# Mutating a minibinder against holo-[acyl-carrier-protein] synthase

The target is bacterial holo-[acyl-carrier-protein] synthase.

Target sequence: MIEGIGIDIVEVERFKGAIERRGEGFLKRLFTDREILYARGKRRPEVHLAARFAAKVCVIKAFGSPLRFREVEILNEASGRPVVFAKALDKDFRISISITHDGGLAVAEALIERL

Starting binder sequence: GRSEKKKEKIIEKLANLIANNPELREMIFKDKFLDALFKKNKKAKKALKKIKKKYKKDPKKAGKELVKLLEKVNKEIPIEERVDEFDKLAEESQ

A model of the two together, with the target as the first chain:
């Protein structure tokens, strides 16, 4: 049963600019240490962070109850496939996300299913 | 260029998703963050109203126009302010 769906679009350079203006504290408002470590290991960390931000927005909107950004953690399997962890959704829901980045945009969608 | 062509493909994918999913469309229309943005931007508010009506006749075209409108409105708001609005909503729910 579909609980909710979310979509968000983020311009990578605008997201990068926000992080640069606000610094590490703002980055840690949005991301866990694991997410930051993952992105820093990539060729273009700003793309991966912008994509995770968009995906977190999608999950929060799809759930329909407010969550903090750090309460939605997006990690990757060895395959590179994104996986979502959110304590509030742990037992009763399945969260599927899709992330695409190209043309300077990061685009995400999320589907939350009640089990 | 290639970058704009890739961007248009992404917009088209999202437009089709919204056109084919009335529940997603209603969630977008009820988005409190977007509602606040449209109240401040009279031109965008008018555009949204026209798009809502267009879904009856041409959902695919309406979807494309909606995605472009959302992209435009999101560009007008600093990322920091978007984050603060989400945190504000989280605080108010407690």
């Amino acid at each position: 049963m579909i609980e909710g769906i979310g979509i968000d679009i983020v311009e990578v350079e605008r997201f990068k600019g926000a992080i640069e203006r606000r610094g590490e504290g703002f980055l840690k408002r949005l991301f866990t240490d694991r997410e930051i470590l993952y992105a820093r290991g990539k060729r273009r960390p700003e793309v991966h962070l912008a994509a995770r931000f968009a995906a977190k927005v999608c999950v929060i909107k799809a759930f329909g109850s407010p969550l903090r950004f750090r309460e939605v953690e997006i990690l990757n399997e060895a395959s590179g496939r994104p996986v979502v962890f959110a304590k509030a959704l742990d037992k009763d829901f399945r969260i599927s996300i899709s992330i695409t980045h190209d043309g300077g945009l990061a685009v995400a969608e999320a589907l939350i299913e009640r089990l | 260029g290639r970058s704009e062509k890739k961007k248009e493909k992404i917009i088209e994918k999202l437009a089709n998703l919204i056109a084919n999913n009335p529940e997603l469309r209603e969630m977008i229309f009820k988005d409190k963050f977007l509602d606040a943005l449209f109240k401040k931007n009279k031109k965008a508010k008018k555009a949204l109203k026209k798009i809502k009506k267009k879904y009856k006749k041409d959902p695919k075209k309406a979807g494309k126009e909606l995605v472009k409108l959302l992209e435009k409105v999101n560009k007008e708001i600093p990322i920091e302010e978007r984050v603060d609005e989400f945190d504000k909503l989280a605080e108010e729910s407690q």

All structures and outcomes here are computational predictions, and none has been confirmed by experiment.

## Trial 1: Ile18→Gln + Asp31→Ser + Asn74→Asp + Asp87→His

With the starting design as the baseline, these mutations lower predicted affinity. Ser31, in a binder loop, loses the aspartate's salt bridge to target Lys61. His87, on helix 6, trades a salt bridge with target Arg29 for a hydrogen bond. Asp74 brings negative charge close to target Glu11, while Gln18 puts a polar group against target Ile7. Poorer charge pairing is a plausible cause, though the effects cannot be separated.

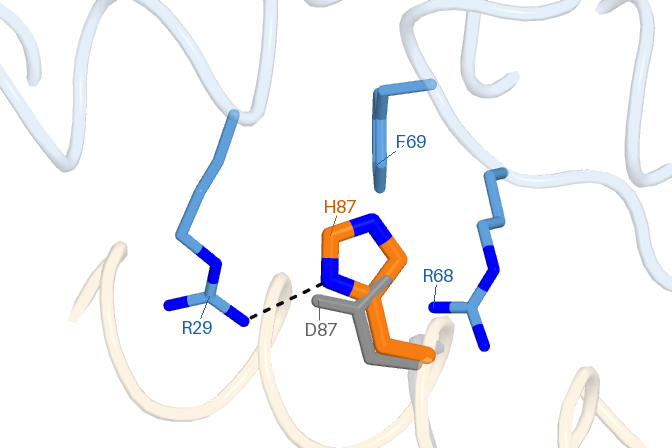
Asp87→His beside target Arg29, Arg68 and Phe69, with the old side chain gray, the new one orange and target residues blue. Dashes in these pictures mark polar contacts in a single prediction; the description keeps to bonds found in a majority of the models.

## Trial 2: Phe86→Tyr + Leu89→Phe

This pair appears to have essentially no effect on predicted binding, and the baseline stays. On helix 6, Tyr86 keeps the phenylalanine's contacts with target Val57, Lys61 and Phe69 but loses Ile60. Leu89 only grazed target Pro66, and Phe89 finds no lasting partner, so its extra bulk seems to go unused.

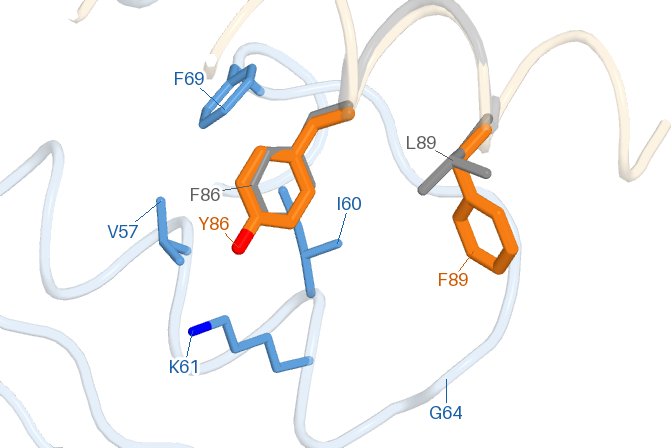
Phe86→Tyr and Leu89→Phe, with target Val57, Ile60, Lys61, Gly64 and Phe69.

## Trial 3: Arg82→Phe + Val83→Ala

The predicted consequence is weakened binding, so neither mutation is kept. Phe82 lies against target Phe53 and Val57 but gives up the arginine's salt bridge to target Asp8. Next along helix 6, Val83 sits in a hydrophobic pocket formed by target Phe26, Leu30, Phe53 and Phe69, and the shorter alanine no longer reaches Leu30. The new aromatic contacts apparently cannot make up for these losses.

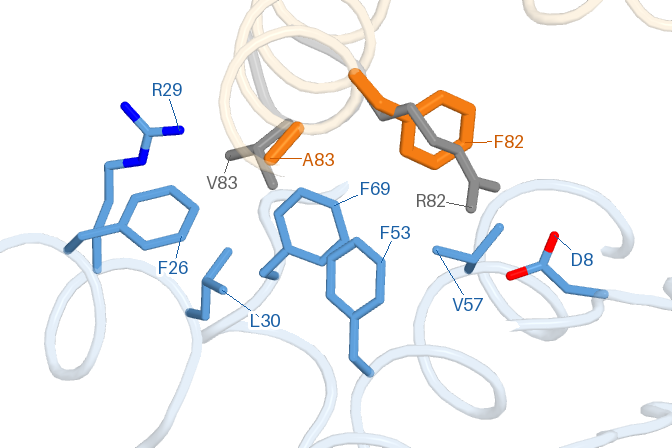
Val83→Ala and Arg82→Phe among target Asp8, Phe26, Arg29, Leu30, Phe53, Val57 and Phe69.

## Trial 4: Ile10→Leu + Leu17→Phe

Against the baseline, these helix 1 mutations raise predicted affinity, and both are carried forward. Leu10 retains target Thr100, Asp102 and Val107 and adds His101 and Leu105. Leu17 only brushed target Glu109, whereas Phe17 rests on it and extends to target Ile5 and Ile7. Both changes seem to cover the target's exposed strands more fully, and either could account for the gain.

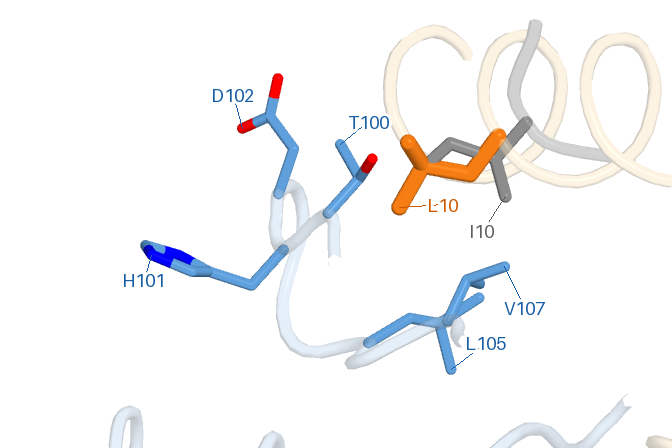
Ile10→Leu with target Thr100, His101, Asp102, Leu105 and Val107.

## Trial 5: Leu14→Met + Leu24→Phe

This combination appears to impair binding in the model and is dropped. Met14, on helix 1, keeps target Ile7, Ile9 and Val107 but loses Glu109. On helix 2, Phe24 stays on target Ile5 while exchanging Ile2 for Ile7. Both side chains remain hydrophobic, and these modest shifts do not clearly explain the decline.

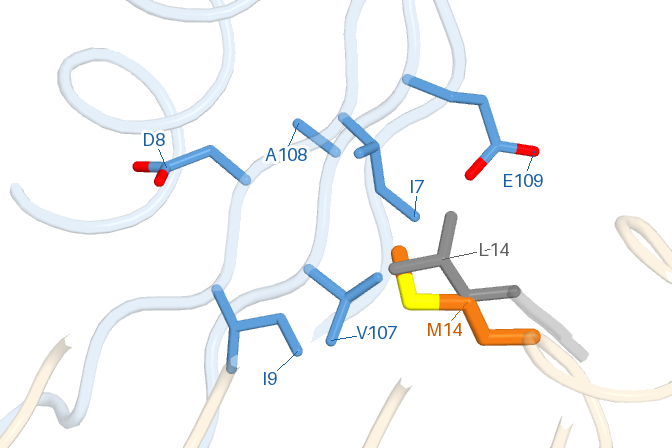
Leu14→Met with target Ile7, Asp8, Ile9, Val107, Ala108 and Glu109.

## Trial 6: Phe86→Ile

The computed consequence is preserved binding, and the baseline keeps its phenylalanine. Ile86 still meets target Val57, Ile60 and Phe69, though not Lys61. Elsewhere, binder Glu91 loses its salt bridge to target Arg68, while binder Ile28 and Val67 pick up target Ile7 and Ile9. The patch under position 86 does not seem to require an aromatic ring.

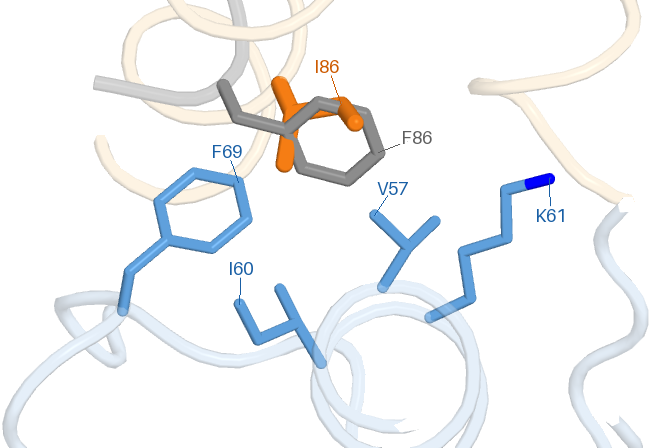
Phe86→Ile with target Val57, Ile60, Lys61 and Phe69.

## Trial 7: Val83→Asp

Relative to the baseline, this mutation sharply lowers predicted affinity and is rejected. The complex cannot be modelled reliably, so the aspartate's contacts are unknown. The valine, however, is enclosed by target Phe26, Leu30, Phe53 and Phe69, and the likely problem is the cost of stripping water from a carboxylate in such an oily pocket.

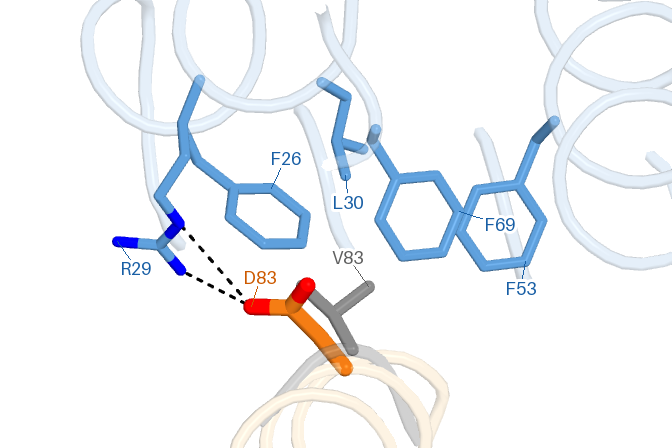
Val83→Asp with target Phe26, Arg29, Leu30, Phe53 and Phe69.

## Trial 8: Lys13→Asp + Val83→Asp

This pair appears to impair predicted binding severely and is also rejected. Again, no trustworthy binding arrangement emerges. Lys13, on helix 1, hydrogen-bonds to target Ser98 and Thr100 and forms a salt bridge with Glu109, which an aspartate would probably repel. Since Asp83 alone produces a large drop, we learn little about position 13.

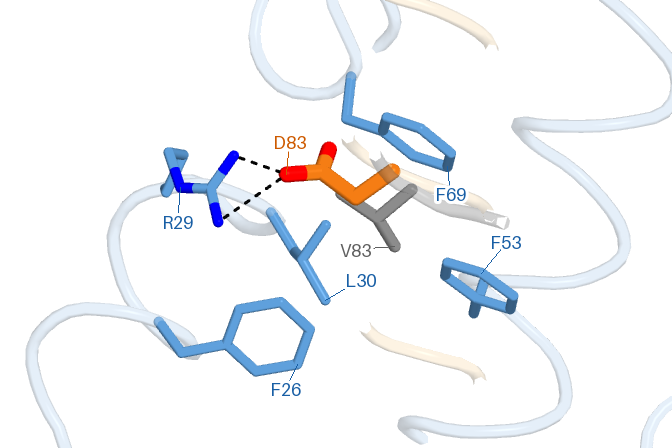
Val83→Asp, shown with target Phe26, Arg29, Leu30, Phe53 and Phe69.

## Trial 9: Phe17→Tyr + Leu24→Tyr + Phe33→Trp + Val83→Tyr

The predicted consequence of these larger side chains is weakened binding, and the baseline stands. Tyr17 loses target Ile7, and Trp33, on helix 3, loses target Ile60, although Tyr24 gains target Leu111. Tyr83 contacts target Arg29 in place of Phe53, while neighboring binder Asp84 switches its salt bridge from target Arg29 to Arg22. Tyrosine may be too large for the valine's pocket, but the other mutations could also contribute.

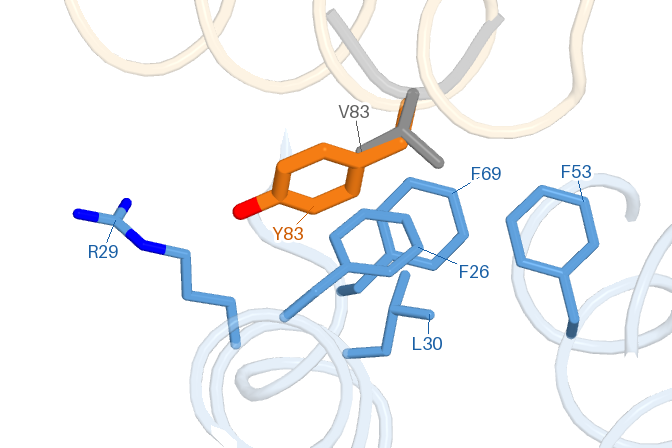
Val83→Tyr with target Phe26, Arg29, Leu30, Phe53 and Phe69.

## Trial 10: Lys6→Asn

Compared with the baseline, Lys6→Asn lowers predicted affinity, so the lysine stays. Near the start of helix 1, it forms a salt bridge with target Asp102 and touches Gly103. Asparagine offers Asp102 only a neutral hydrogen bond, and both it and binder Lys7 lose contact with Gly103. Length and positive charge probably both help here.

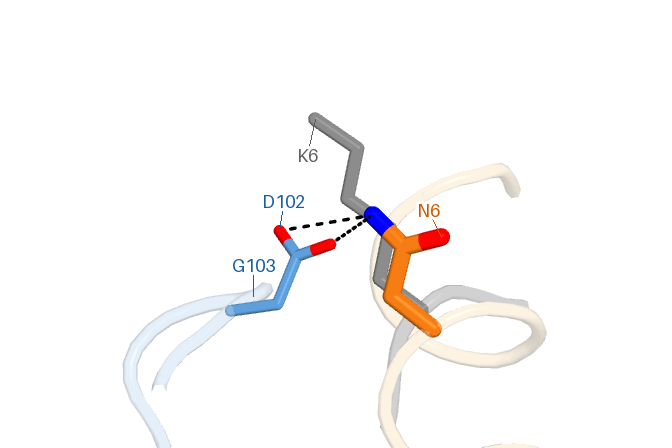
Lys6→Asn beside target Asp102 and Gly103.

## Trial 11: Asp31→Tyr + Phe33→Met

These mutations appear to impair modelled binding and are discarded. Tyr31 keeps the aspartate's contact with target Lys61 and adds Gly64, but carries no complementary charge. Phe33 lay against target Ile60 and Lys61, whereas Met33 merely skims Ile60. Losing the ring may matter, as may the disappearance of the salt bridge between binder Glu91 and target Arg68.

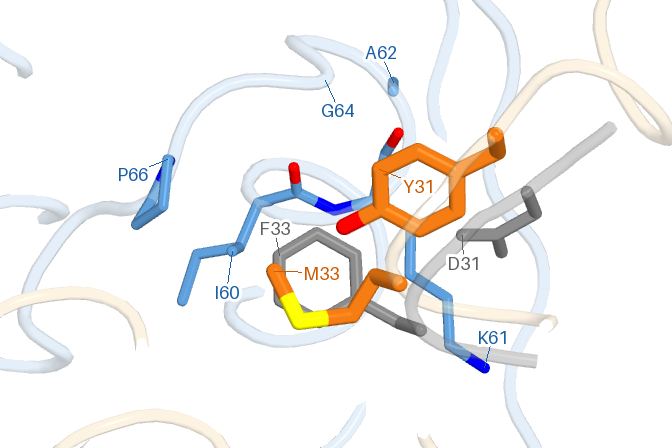
Asp31→Tyr and Phe33→Met with target Ile60, Lys61, Ala62, Gly64 and Pro66.

## Trial 12: Lys7→Arg + Phe33→Tyr

The predicted consequence is strengthened binding, and both mutations enter the baseline. Arg7, on helix 1, keeps the lysine's salt bridge to target Glu11 and its contacts with Gly103 and Leu105, and adds a hydrogen bond to the Gly103 backbone. Tyr33 preserves the packing against target Ile60 and Lys61, and binder Asp87 gains a salt bridge to target Arg68. Arginine's broader hydrogen-bonding group is an attractive explanation, though it is not tested alone.

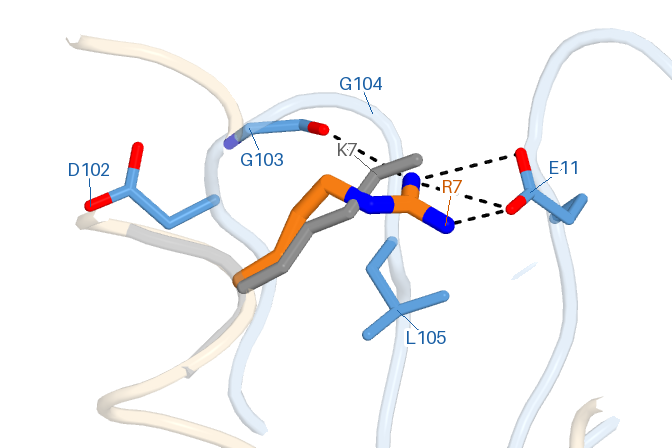
Lys7→Arg with target Glu11, Asp102, Gly103, Gly104 and Leu105.

## Trial 13: Lys6→Glu + Arg7→Tyr + Ile77→Glu + Phe86→Val

With the baseline as reference, this set greatly lowers predicted affinity and is not kept. Glu6 replaces the salt bridge to target Asp102 with a like charge, and Tyr7 loses target Glu11 and Gly103, retaining only Leu105. Val86 touches target Phe69 but no longer Val57, Ile60 or Lys61, suggesting that valine is too short where isoleucine sufficed. In a binder loop, Glu77 maintains the backbone hydrogen bond to target Arg14. The losses on helices 1 and 6 probably add up.

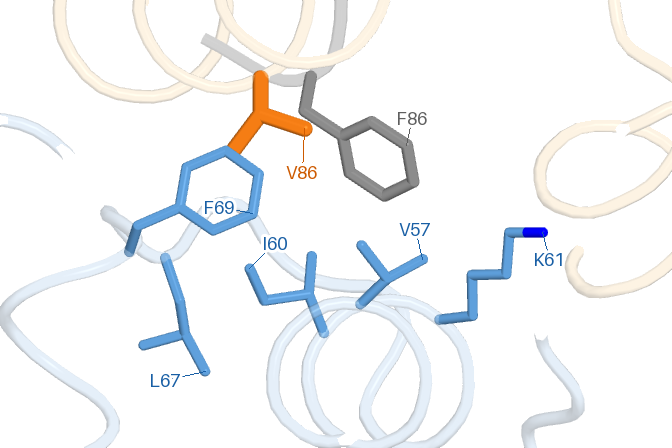
Phe86→Val with target Val57, Ile60, Lys61, Leu67 and Phe69.

## Trial 14: Glu71→His

Glu71→His appears to improve predicted binding and joins the baseline. The glutamate, on helix 5, touched target Ile9 but sat close to the like charge of target Glu11. Histidine hydrogen-bonds to Glu11 and fits against it, Ile9 and Leu105. Replacing repulsion with a hydrogen bond and better packing likely explains the gain, even though binder Lys75 loses its salt bridge to Glu11.

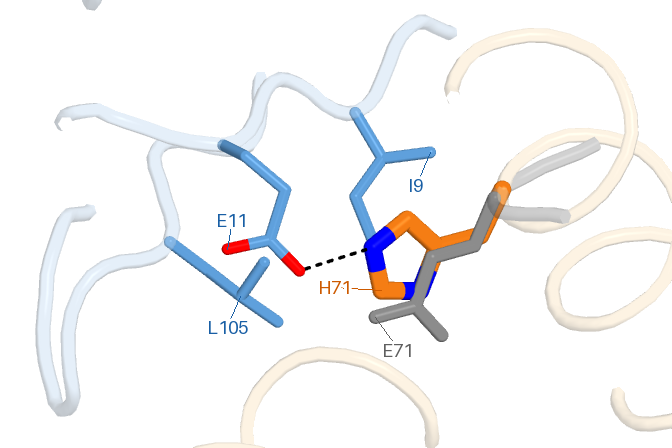
Glu71→His with target Ile9, Glu11 and Leu105.

## Trial 15: Ser3→Tyr + Leu14→Lys

The computed consequence is greatly weakened binding, leaving the baseline unchanged. Tyr3, on helix 1, leans on target Gly103, which serine hardly reached. Lys14 gains a salt bridge to target Glu109 but still lies on Ile7 and Val107, and binder Leu10 loses target His101. Charge in this hydrophobic stretch may cost more than the bridge repays, although Tyr3 cannot be excluded.

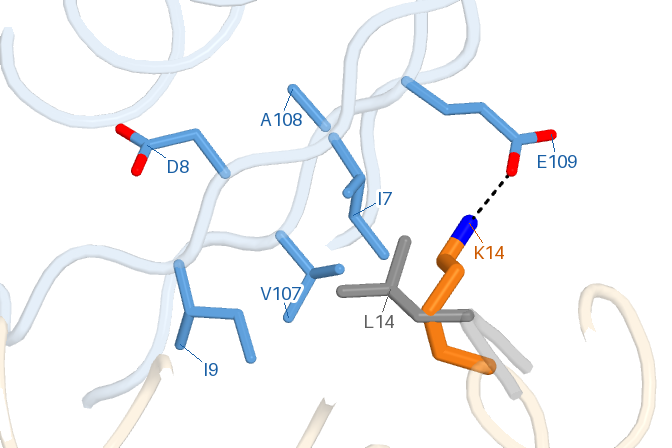
Leu14→Lys with target Ile7, Asp8, Ile9, Val107, Ala108 and Glu109.

## Trial 16: Arg7→Lys + Lys75→Asp + Arg82→Met + Glu91→Arg

Against the baseline, these mutations lower predicted affinity, and none is retained. Lys7 gives up the hydrogen bond to the backbone of target Gly103. Met82 touches target Phe53 but loses the salt bridge to Asp8, and Arg91, on helix 6, turns attraction to target Arg68 into repulsion. Asp75, on helix 5, does gain a salt bridge to target Arg14, but apparently not enough to compensate.

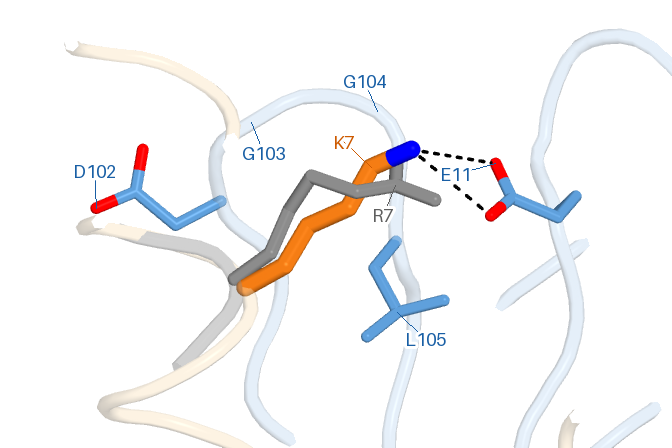
Arg7→Lys with target Glu11, Asp102, Gly103, Gly104 and Leu105.

## Trial 17: Leu24→Lys + Ile77→Val + Phe86→Ile + Asp87→Glu

This set appears to improve predicted binding and becomes the baseline. The longer Glu87 keeps the salt bridge to target Arg29, exchanges the one to Arg68 for packing against Arg68 and Phe69, and hydrogen-bonds to the Phe69 backbone. Ile86 covers target Val57, Ile60 and Phe69, and Val77 keeps the backbone bond to target Arg14. Lys24 still lies on target Ile2 and Ile5, while its helix 2 neighbors Glu23, Met27 and Ile28 gain contacts along that strand. Ile86 alone made little difference earlier, so Glu87 or the helix 2 contacts may be responsible.

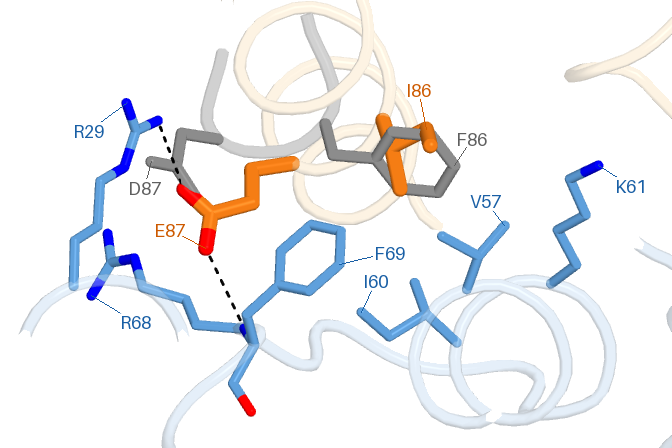
Phe86→Ile and Asp87→Glu with target Arg29, Val57, Ile60, Lys61, Arg68 and Phe69.

## The final design

The trial 17 design is the best overall, with a confidently modelled interface and predicted binding far stronger than at the start. It carries Lys7→Arg + Ile10→Leu + Leu17→Phe + Leu24→Lys + Phe33→Tyr + Glu71→His + Ile77→Val + Phe86→Ile + Asp87→Glu.

Final binder sequence: GRSEKKREKLIEKLANFIANNPEKREMIFKDKYLDALFKKNKKAKKALKKIKKKYKKDPKKAGKELVKLLHKVNKEVPIEERVDEIEKLAEESQ

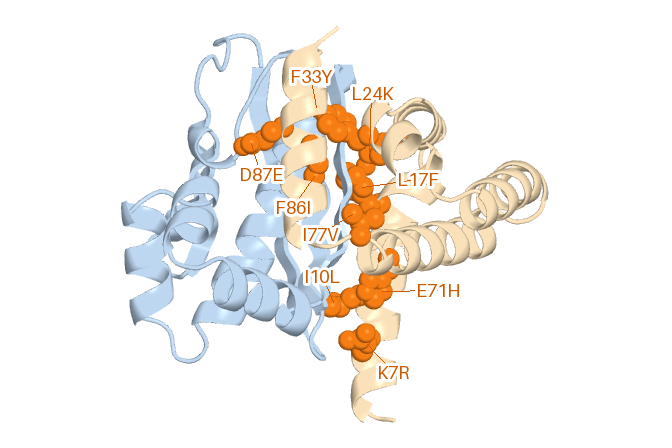
The final complex, with the target pale blue, the binder pale orange and side chains that differ from the start as orange spheres.

## What this target wants from a binder

The predictions favor covering two hydrophobic surfaces. On the target's strands, around Ile5, Ile7 and Val107, they favor binder Leu10, Leu14 and Phe17. On its helices, they favor a compact valine at binder position 83, in the pocket by target Phe26 and Phe53, and isoleucine or phenylalanine at 86, spanning target Val57, Ile60 and Phe69.

Around these surfaces, they favor matching the target's charges. Binder Lys6, Arg7, Lys13 and His71 suit the region of target Asp102, Glu11 and Glu109, and binder Arg82 pairs with target Asp8. Acidic side chains at binder positions 84, 87 and 91 complement target Arg29 and Arg68.

The clearest things to avoid, each tested alone, are aspartate at binder position 83, asparagine at 6 and glutamate at 71. Combined mutations also argue, less firmly, against lysine at 14, alanine or tyrosine at 83, valine at 86, and trading Arg82 for a hydrophobic residue.